The target is the glycogen-binding domain-containing protein of the AMP-activated protein kinase family from flowering plants (Mesangiospermae), possibly represented here by a single domain.

Target sequence: MAECVQVMGSFDGWTQGEEMSPEYSGDYARFSTILKLRPGRYEIKFLVDGEWQLSPELPTVGEGMMKNNLLVVE

The binder is a nanobody, and both chains are numbered sequentially, without an antibody numbering scheme.

Starting nanobody: QVQLAETGGGLVQPGGARTLSCAASESVSSIPRMGWYRQAPGKPRELVAEIFRNGITRYGDSLKGRFTISRDNAANTVNLQMNNLAPEDTALYYCNAVIYIYPQNIDYWGQGTQVTVSS

Predicted complex (target, then binder):
Amino acid sequence: MAECVQVMGSFDGWTQGEEMSPEYSGDYARFSTILKLRPGRYEIKFLVDGEWQLSPELPTVGEGMMKNNLLVVE
Amino acid sequence: QVQLAETGGGLVQPGGARTLSCAASESVSSIPRMGWYRQAPGKPRELVAEIFRNGITRYGDSLKGRFTISRDNAANTVNLQMNNLAPEDTALYYCNAVIYIYPQNIDYWGQGTQVTVSS
């Protein structure tokens, strides 16, 4: 079970990111946060217990180590 | 670049206790993850304990309860309290710091401090 999750992304130049808050249900945890972003196209990726990971819930762009989730803000 | 210096190793009798300390060249409160690993001769390096910037701690299998990792912001150290030591705990203990730099992490390691538990 993941315990420490951050979202990182193009929104701040891949520097600070944002810590995500857990919500536990049985043996599962769902992590969330609120990003206040201007409309636009952003690339994001997650640090899950210190390991870079993609979310299966979002489309992806790029390849290899530069493969990221796509976040479109309307 | 993070420089790490371990202290506190030495010879300990079985059942004894010891605290290892890792001083860092950067503020320990700002480092995303720091930890302790150990390596006995002929064996792979293994996780002992780690602490995240948000204070969450994780331990290697079977070590929780005997070993405790903590961060001391005033001293700028990350410490490992080891209790009820046994000959199997004899190893070179390394401090580790991990910096998250997209798209990969960077690991920094100390030189290690030897803990020897007499048999």
């Amino acid at each position: 079970m993941a315990e420490c999750v951050q979202v990182m992304g193009s929104f701040d130049g891949w520097t600070q990111g944002e810590e995500m808050s857990p919500e536990y249900s049985g043996d599962y945890a769902r992590f969330s946060t609120i990003l206040k972003l201007r409309p636009g196209r952003y690339e994001i990726k997650f640090l899950v217990d210190g390991e870079w990971q993609l979310s299966p819930e979002l489309p992806t762009v790029g390849e290899g180590m530069m493969k990221n989730n796509l976040l479109v803000v309307e | 670049q993070v420089q790490l210096a371990e202290t506190g190793g030495g010879l300990v009798q079985p059942g004894g206790a010891r605290t290892l300390s890792c001083a860092a060249s950067e503020s320990v409160s700002s480092i995303p993850r720091m930890g302790w690993y150990r390596q006995a001769p002929g064996k792979p390096r293994e996780l002992v304990a780690e602490i995240f910037r948000n204070g969450i701690t994780r331990y290697g299998d079977s070590l929780k309860g005997r070993f405790t990792i903590s961060r001391d912001n005033a001293a700028n150290t990350v410490n490992l309290q080891m209790n009820n030591l046994a000959p199997e705990d004899t190893a070179l203990y390394y401090c580790n710091a991990v910096i998250y730099i997209y798209p990969q992490n960077i690991d920094y390691w100390g030189q290690g401090t030897q803990v020897t538990v007499s048999s």

The target's site spans strand residues, including Leu47 and Trp52, and loop residues, including Glu3, Cys4, Trp14, Asp49, Gly50, Met65, Met66 and Asn68. The nanobody meets it with its three binding loops, CDR1, CDR2 and CDR3. All structures and outcomes here are computed, and none has been checked by experiment. Each variant edits the reference, meaning the best design so far, and is compared with it.

## Variant 1

Problem. Asn54 in CDR2 grazes target Cys4 and Glu19. Tyr102 in CDR3 packs against target Trp14, Trp52, Met66 and Asn68, and hydrogen-bonds to Asn68. What follows from changing asparagine 54 to leucine and tyrosine 102 to lysine?

Solution. The variant badly underperforms in silico, with no reliable pose, and is dropped. Lysine probably cannot replace a ring among tryptophans, though the leucine may also contribute.

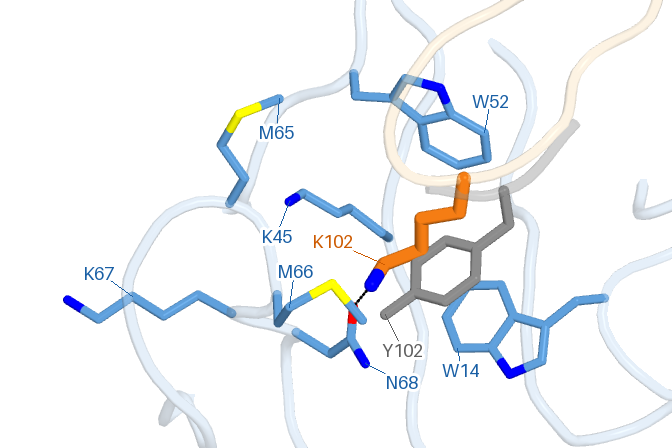
Tyrosine 102 to lysine near target Trp14, Trp52 and Asn68, with the old side chain gray, the new one orange and target residues blue. In every panel, a dashed line is a polar contact in that particular model; the description keeps to bonds found in a majority of the models.

## Variant 2

Problem. Arg33 in CDR1 hydrogen-bonds to the target's Asp49 backbone, while Arg58 in CDR2 forms salt bridges with Glu3 and Asp49. How do arginine 33 to lysine and arginine 58 to lysine fare?

Solution. The pair comes out ahead in the prediction and becomes the reference. Lys58 keeps the Asp49 salt bridge, Lys33 only brushes Asp49 and Gly50, and binder Ile56 gains packing on Cys4. Slimmer positive side chains may fit this acidic patch better, but neither edit is isolated.

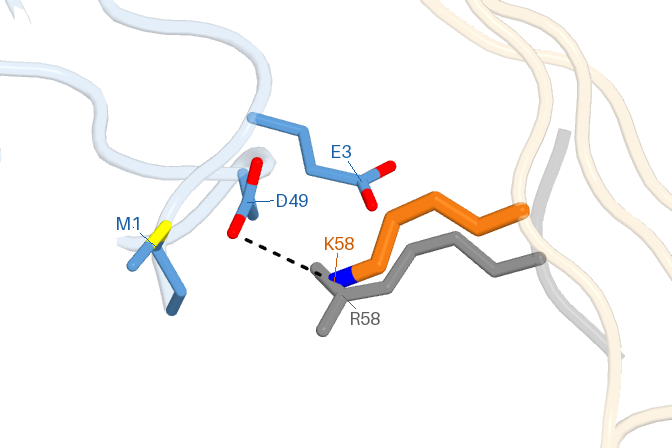
Arginine 58 to lysine beside target Met1, Glu3 and Asp49.

## Variant 3

Problem. In CDR2, Phe52 packs on target Cys4 and Asp49, and Asn54 now hydrogen-bonds to Glu19. What about phenylalanine 52 to glutamate with asparagine 54 to tyrosine?

Solution. By the model, binding is far less likely, and no dependable pose emerges. Glutamate may be repelled by Asp49, and tyrosine may crowd Glu19. The reference stands.

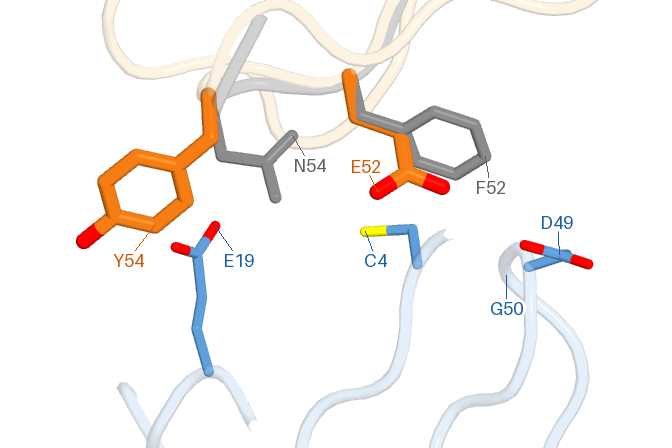
Phenylalanine 52 to glutamate and asparagine 54 to tyrosine, overlaid on the reference pose near target Cys4, Glu19 and Asp49.

## Variant 4

Problem. Ile56 in CDR2 rests on target Glu3 and Cys4, and Gln104 in CDR3 on Met65. What do isoleucine 56 to serine and glutamine 104 to arginine do?

Solution. The modelled interaction gets stronger, and both edits are kept. Ser56 packs on Glu3 and hydrogen-bonds to its backbone, Arg104 stays on Met65, and binder Asn54 gains packing on Cys4. A small polar residue plausibly suits Glu3, although the credit cannot be divided.

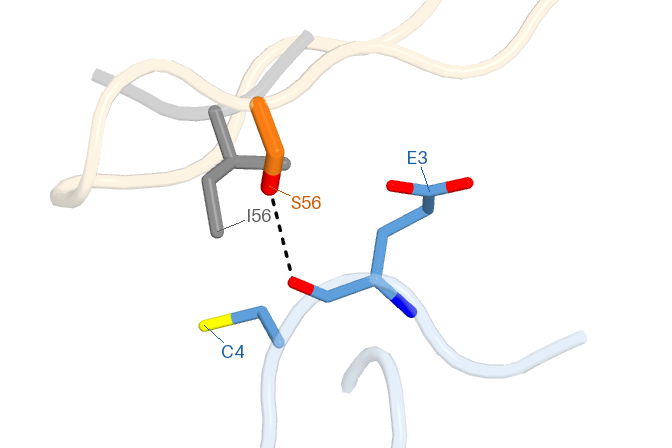
Isoleucine 56 to serine beside target Glu3 and Cys4.

## Variant 5

Problem. Binder Arg104 lies against target Met65. Does arginine 104 to asparagine matter?

Solution. The prediction is about level, so arginine stays. Asn104 also packs on Met65, suggesting that this contact needs neither a long side chain nor a charge.

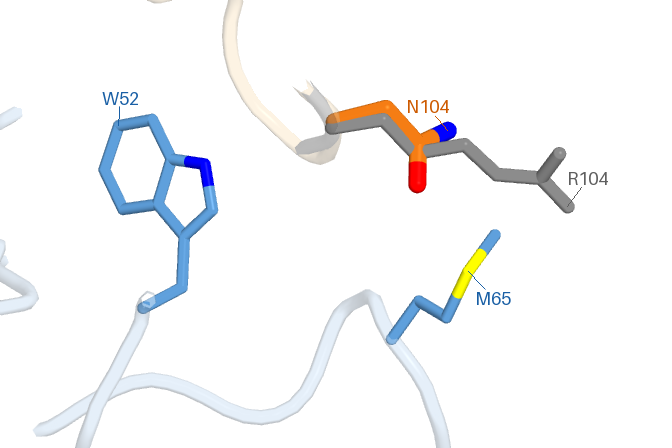
Arginine 104 to asparagine near target Trp52 and Met65.

## Variant 6

Problem. Binder Phe52 covers target Cys4 and Asp49, and Arg104 touches Met65. What happens with phenylalanine 52 to isoleucine and arginine 104 to phenylalanine?

Solution. This variant falls far behind in the prediction, lacks a trustworthy pose and is discarded. Branched isoleucine may be a poor substitute for a flat ring, though bulk at 104 could also be responsible.

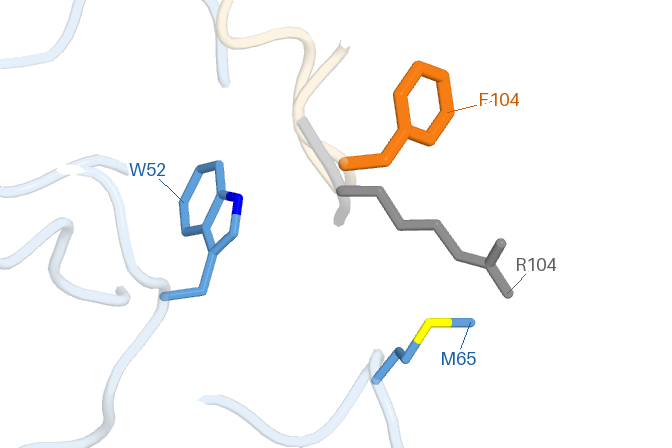
Arginine 104 to phenylalanine, overlaid on the reference pose near target Trp52 and Met65.

## Variant 7

Problem. Ile101 in CDR3 makes only glancing contact with target Trp52. How does isoleucine 101 to histidine compare?

Solution. It outperforms the reference in silico and replaces it. His101 hydrogen-bonds to Trp52 through its backbone, while binder Asn54 loses packing on Glu19 and Ser56 loses its bond to Glu3. Since the new bond uses the main chain, removing isoleucine's branching may help the loop settle.

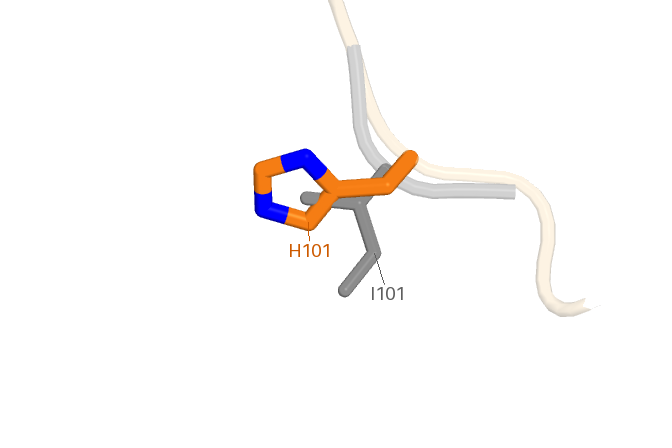
Isoleucine 101 to histidine, with no target residue close enough to be drawn.

## Variant 8

Problem. Binder Phe52 sits against target Cys4 and Asp49. What is the effect of phenylalanine 52 to tyrosine?

Solution. The modelled interaction is essentially unchanged, and phenylalanine is retained. Tyr52 keeps both contacts and reaches Glu3. Elsewhere, binder Lys33 gains packing on Gly50 and Ser56 regains its Glu3 bond, but Lys58 loses packing on Glu3. The shared ring seems to be what matters.

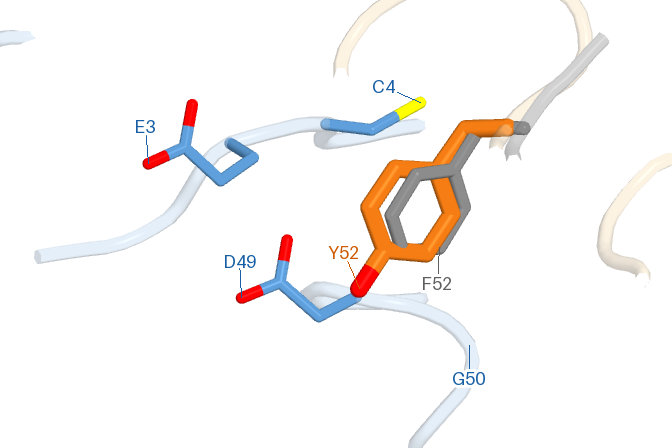
Phenylalanine 52 to tyrosine among target Glu3, Cys4 and Asp49.

## Variant 9

Problem. Pro103 in CDR3 nestles against target Met65 and Met66. Where does proline 103 to threonine lead?

Solution. This edit alone makes binding much less likely, by the model, and is not kept. The pose becomes uncertain. Proline probably both shapes the loop and offers the methionines a nonpolar surface.

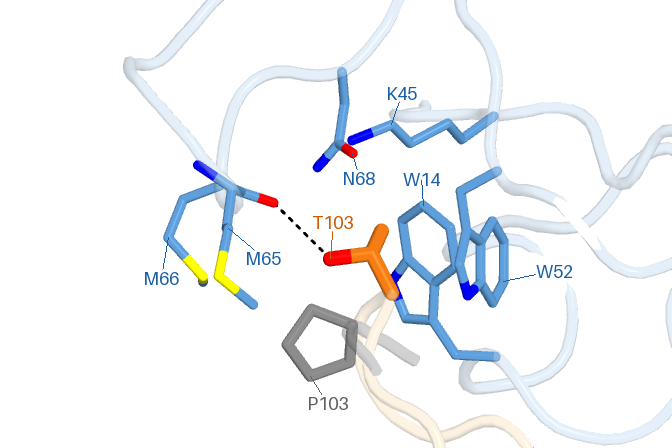
Proline 103 to threonine near target Trp52, Met65 and Met66.

## Variant 10

Problem. Tyr100 in CDR3 packs on target Leu47 and Gly50 and, in this reference, hydrogen-bonds to the Gly50 backbone. How does tyrosine 100 to arginine fare?

Solution. The variant underperforms by a wide margin in silico, without a credible pose, so tyrosine remains. A flexible, charged side chain likely covers the leucine and glycine less well than a flat ring.

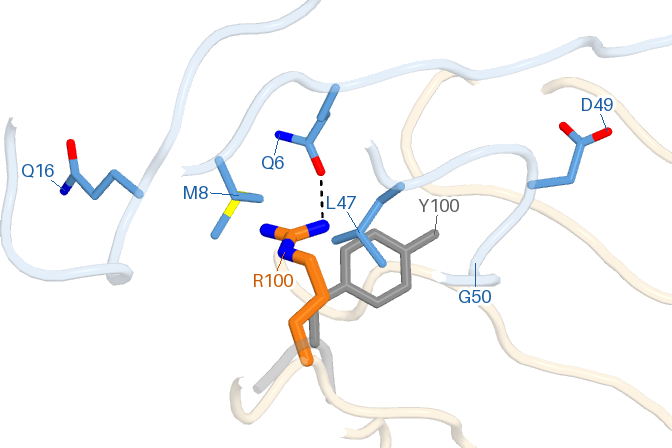
Tyrosine 100 to arginine near target Leu47, Asp49 and Gly50.

## Variant 11

Problem. Binder Ser56 touches target Glu3, and Asn105 in CDR3 hydrogen-bonds to Trp52 and the Gly50 backbone. What comes of serine 56 to phenylalanine with asparagine 105 to aspartate?

Solution. The modelled interaction gets much weaker, and neither edit is kept. Phe56 has no consistent contact, and Asp105 bonds only to Trp52. Also lost are the binder's Lys33–Asp49 and His101–Trp52 bonds and Lys58's packing on Glu3. Aspartate lacks the amide hydrogen-bond donor, which may explain losing Gly50, but phenylalanine could share the blame.

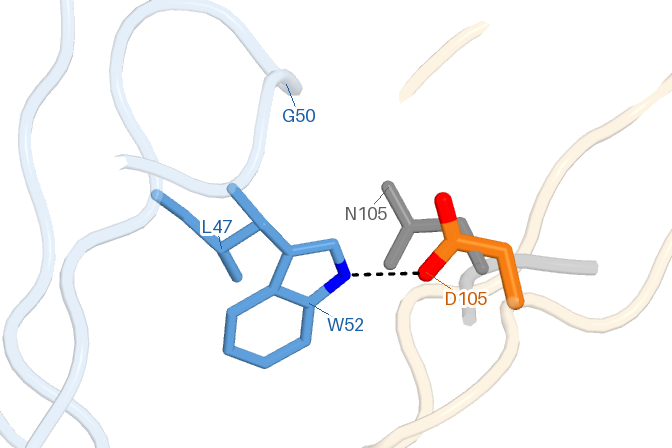
Asparagine 105 to aspartate beside target Leu47, Gly50 and Trp52.

## Variant 12

Problem. The backbone of binder His101 hydrogen-bonds to target Trp52. What does histidine 101 to lysine do?

Solution. The two designs come out about even in the prediction, and histidine stays. Lys101 makes the same bond, consistent with the main chain doing the work.

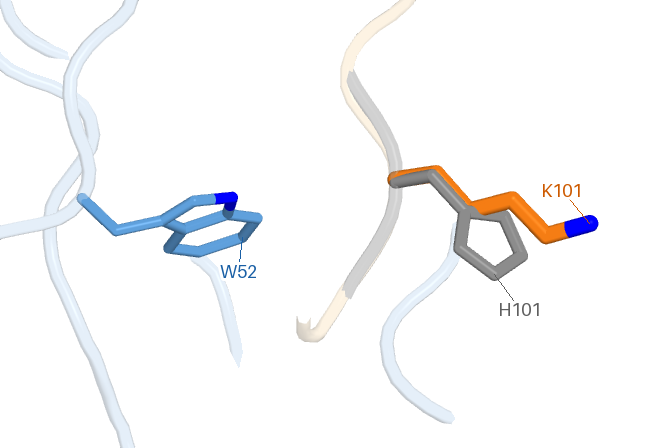
Histidine 101 to lysine near target Trp52.

## Variant 13

Problem. Binder Lys33 now hydrogen-bonds to the target's Asp49 backbone, while Asn54 packs on Cys4 and bonds to Glu19. What about lysine 33 to arginine with asparagine 54 to serine?

Solution. The pair lands far behind in the prediction and is dropped. Arg33 keeps the bond and adds a salt bridge to Glu51, and binder Ser56 bonds to Glu3. However, Ser54 has no lasting contact, Phe52 leaves Cys4, and Lys58 loses packing on Glu3. Serine may be too short to anchor CDR2, though its effect is not isolated.

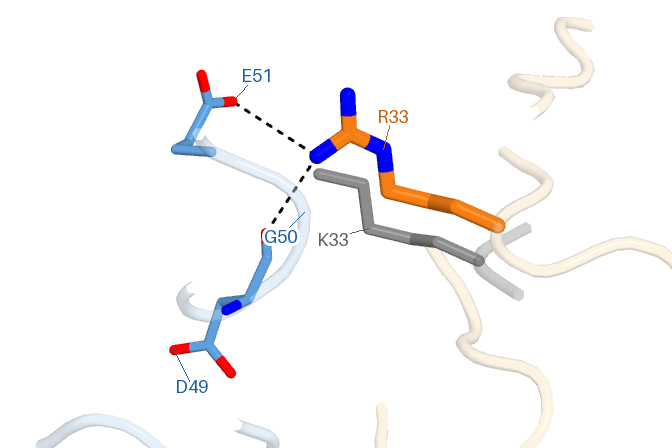
Lysine 33 to arginine beside target Asp49, Gly50 and Glu51.

## Variant 14

Problem. Binder Tyr100 engages target Leu47 and Gly50, and Pro103 meets Met65 and Met66. How do tyrosine 100 to leucine and proline 103 to glycine perform?

Solution. Binding is far less likely, by the model, with no convincing pose, and the reference holds. Leucine lacks the ring and hydroxyl, while glycine probably loosens the loop; either could suffice.

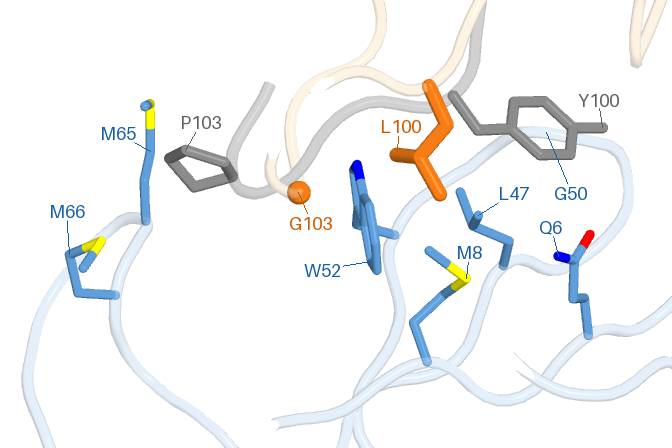
Tyrosine 100 to leucine and proline 103 to glycine, overlaid on the reference pose near target Leu47, Gly50, Met65 and Met66.

## Variant 15

Problem. Binder Tyr100 packs on and bonds to target Gly50, and Tyr102 bonds to Asn68 beside Trp14 and Trp52. What follows from tyrosine 100 to phenylalanine and tyrosine 102 to isoleucine?

Solution. The variant heavily underperforms in silico, yields no reliable pose and is set aside. Both hydroxyls and one ring disappear, so hydrophobicity alone seems insufficient. Whether phenylalanine by itself would serve at 100 remains open.

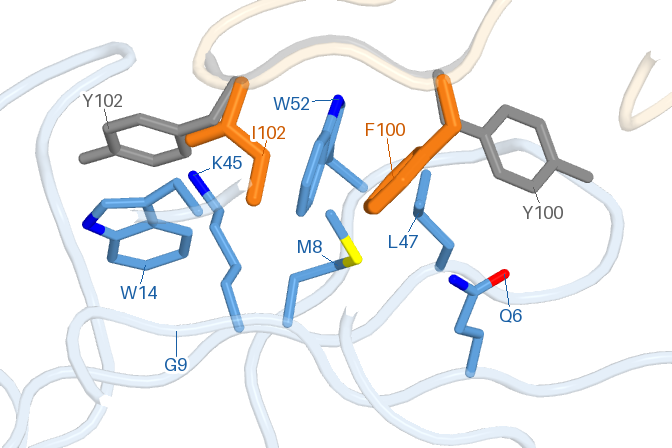
Tyrosine 100 to phenylalanine and tyrosine 102 to isoleucine, overlaid on the reference pose near target Trp14, Leu47 and Trp52.

## Variant 16

Problem. Binder Tyr102 lies among target Trp14, Trp52, Met66 and Asn68, with Pro103 on Met65 and Met66. What happens with tyrosine 102 to alanine and proline 103 to phenylalanine?

Solution. The modelled interaction weakens sharply, the pose is unresolved, and both edits are discarded. A ring one position along apparently cannot make up for losing the tyrosine and the proline.

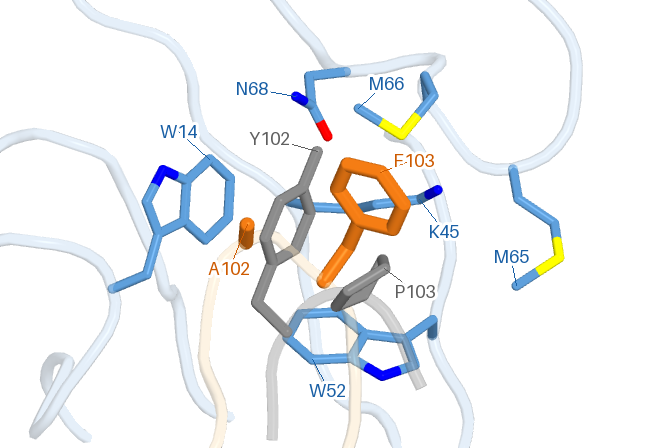
Tyrosine 102 to alanine and proline 103 to phenylalanine near target Trp14, Trp52, Met65 and Met66.

## Variant 17

Problem. In CDR2, Phe52 packs on target Cys4 and Asp49, while Arg53 has no regular target contact. How do phenylalanine 52 to leucine and arginine 53 to asparagine compare?

Solution. They come out behind in the prediction and are not kept. Leu52 touches only Asp49, and Asn53 still has no regular contact. Binder Asn54 loses packing on Cys4, as does Lys58 on Glu3. Leucine probably covers too little surface, though removing a positive charge near an acidic patch may also count.

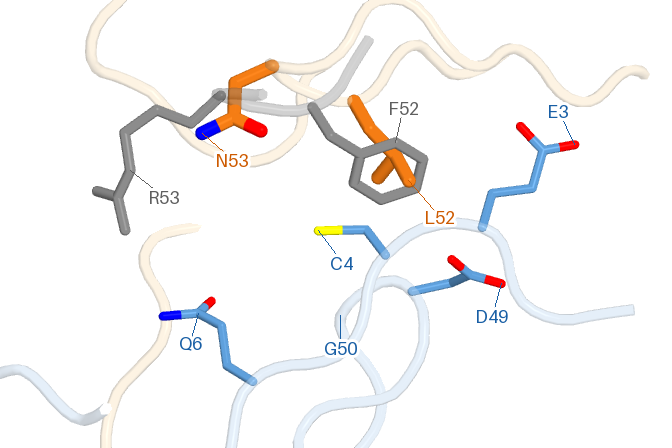
Phenylalanine 52 to leucine and arginine 53 to asparagine near target Glu3, Cys4 and Asp49.

## Variant 18

Problem. Binder Tyr102 contacts the target's tryptophans, Met66 and Asn68, and Pro103 contacts Met65 and Met66. What results from tyrosine 102 to threonine and proline 103 to threonine?

Solution. The variant is much less likely to bind, by the model, and has no dependable pose, leaving the reference in place. Thr103 was already very damaging alone, so this says little about position 102.

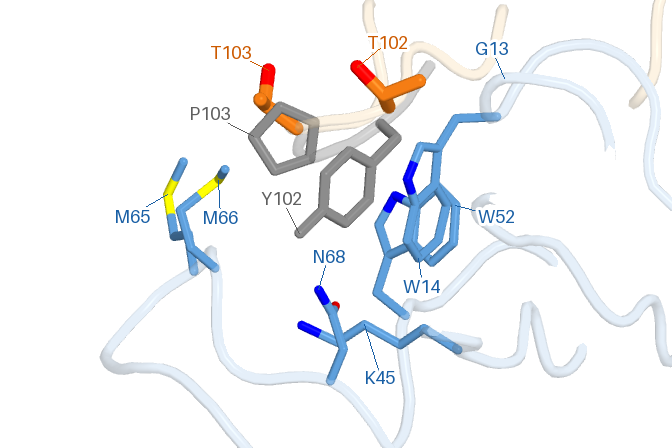
Tyrosine 102 to threonine and proline 103 to threonine, overlaid on the reference pose near target Trp14, Trp52, Met65 and Met66.

## The final design

Variant 7 is the best overall, far ahead of the start in the prediction and with a confidently modelled interface. It carries arginine 33 to lysine, isoleucine 56 to serine, arginine 58 to lysine, isoleucine 101 to histidine and glutamine 104 to arginine.

Final nanobody: QVQLAETGGGLVQPGGARTLSCAASESVSSIPKMGWYRQAPGKPRELVAEIFRNGSTKYGDSLKGRFTISRDNAANTVNLQMNNLAPEDTALYYCNAVIYHYPRNIDYWGQGTQVTVSS

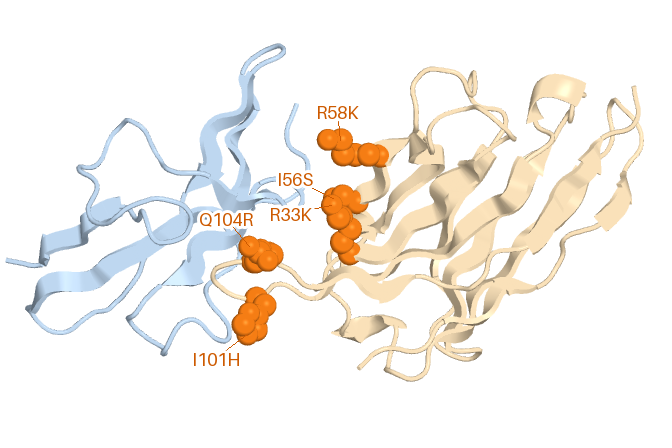
The whole final complex, with the target pale blue, the binder pale orange and side chains that differ from the start as orange spheres.

## What this target wants

The predictions favor a CDR3 with Tyr100 over target Leu47 and Gly50, Tyr102 among Trp14, Trp52 and Asn68, Pro103 against the methionines, and Asn105 bonding to Gly50 and Trp52. The evidence is clearest for Tyr100 and Pro103, each edited alone. Binder position 101 accepts histidine or lysine, and 104 accepts arginine or asparagine.

Around the target's acidic Glu3, Glu19 and Asp49, the predictions favor lysines at binder positions 33 and 58, an aromatic ring at 52, asparagine at 54 and a small polar residue at 56, although these preferences rest mostly on paired edits. They argue against replacing the CDR3 tyrosines or proline, removing the ring at 52, putting bulk at 54 or 56, and introducing negative charge at 52 or 105.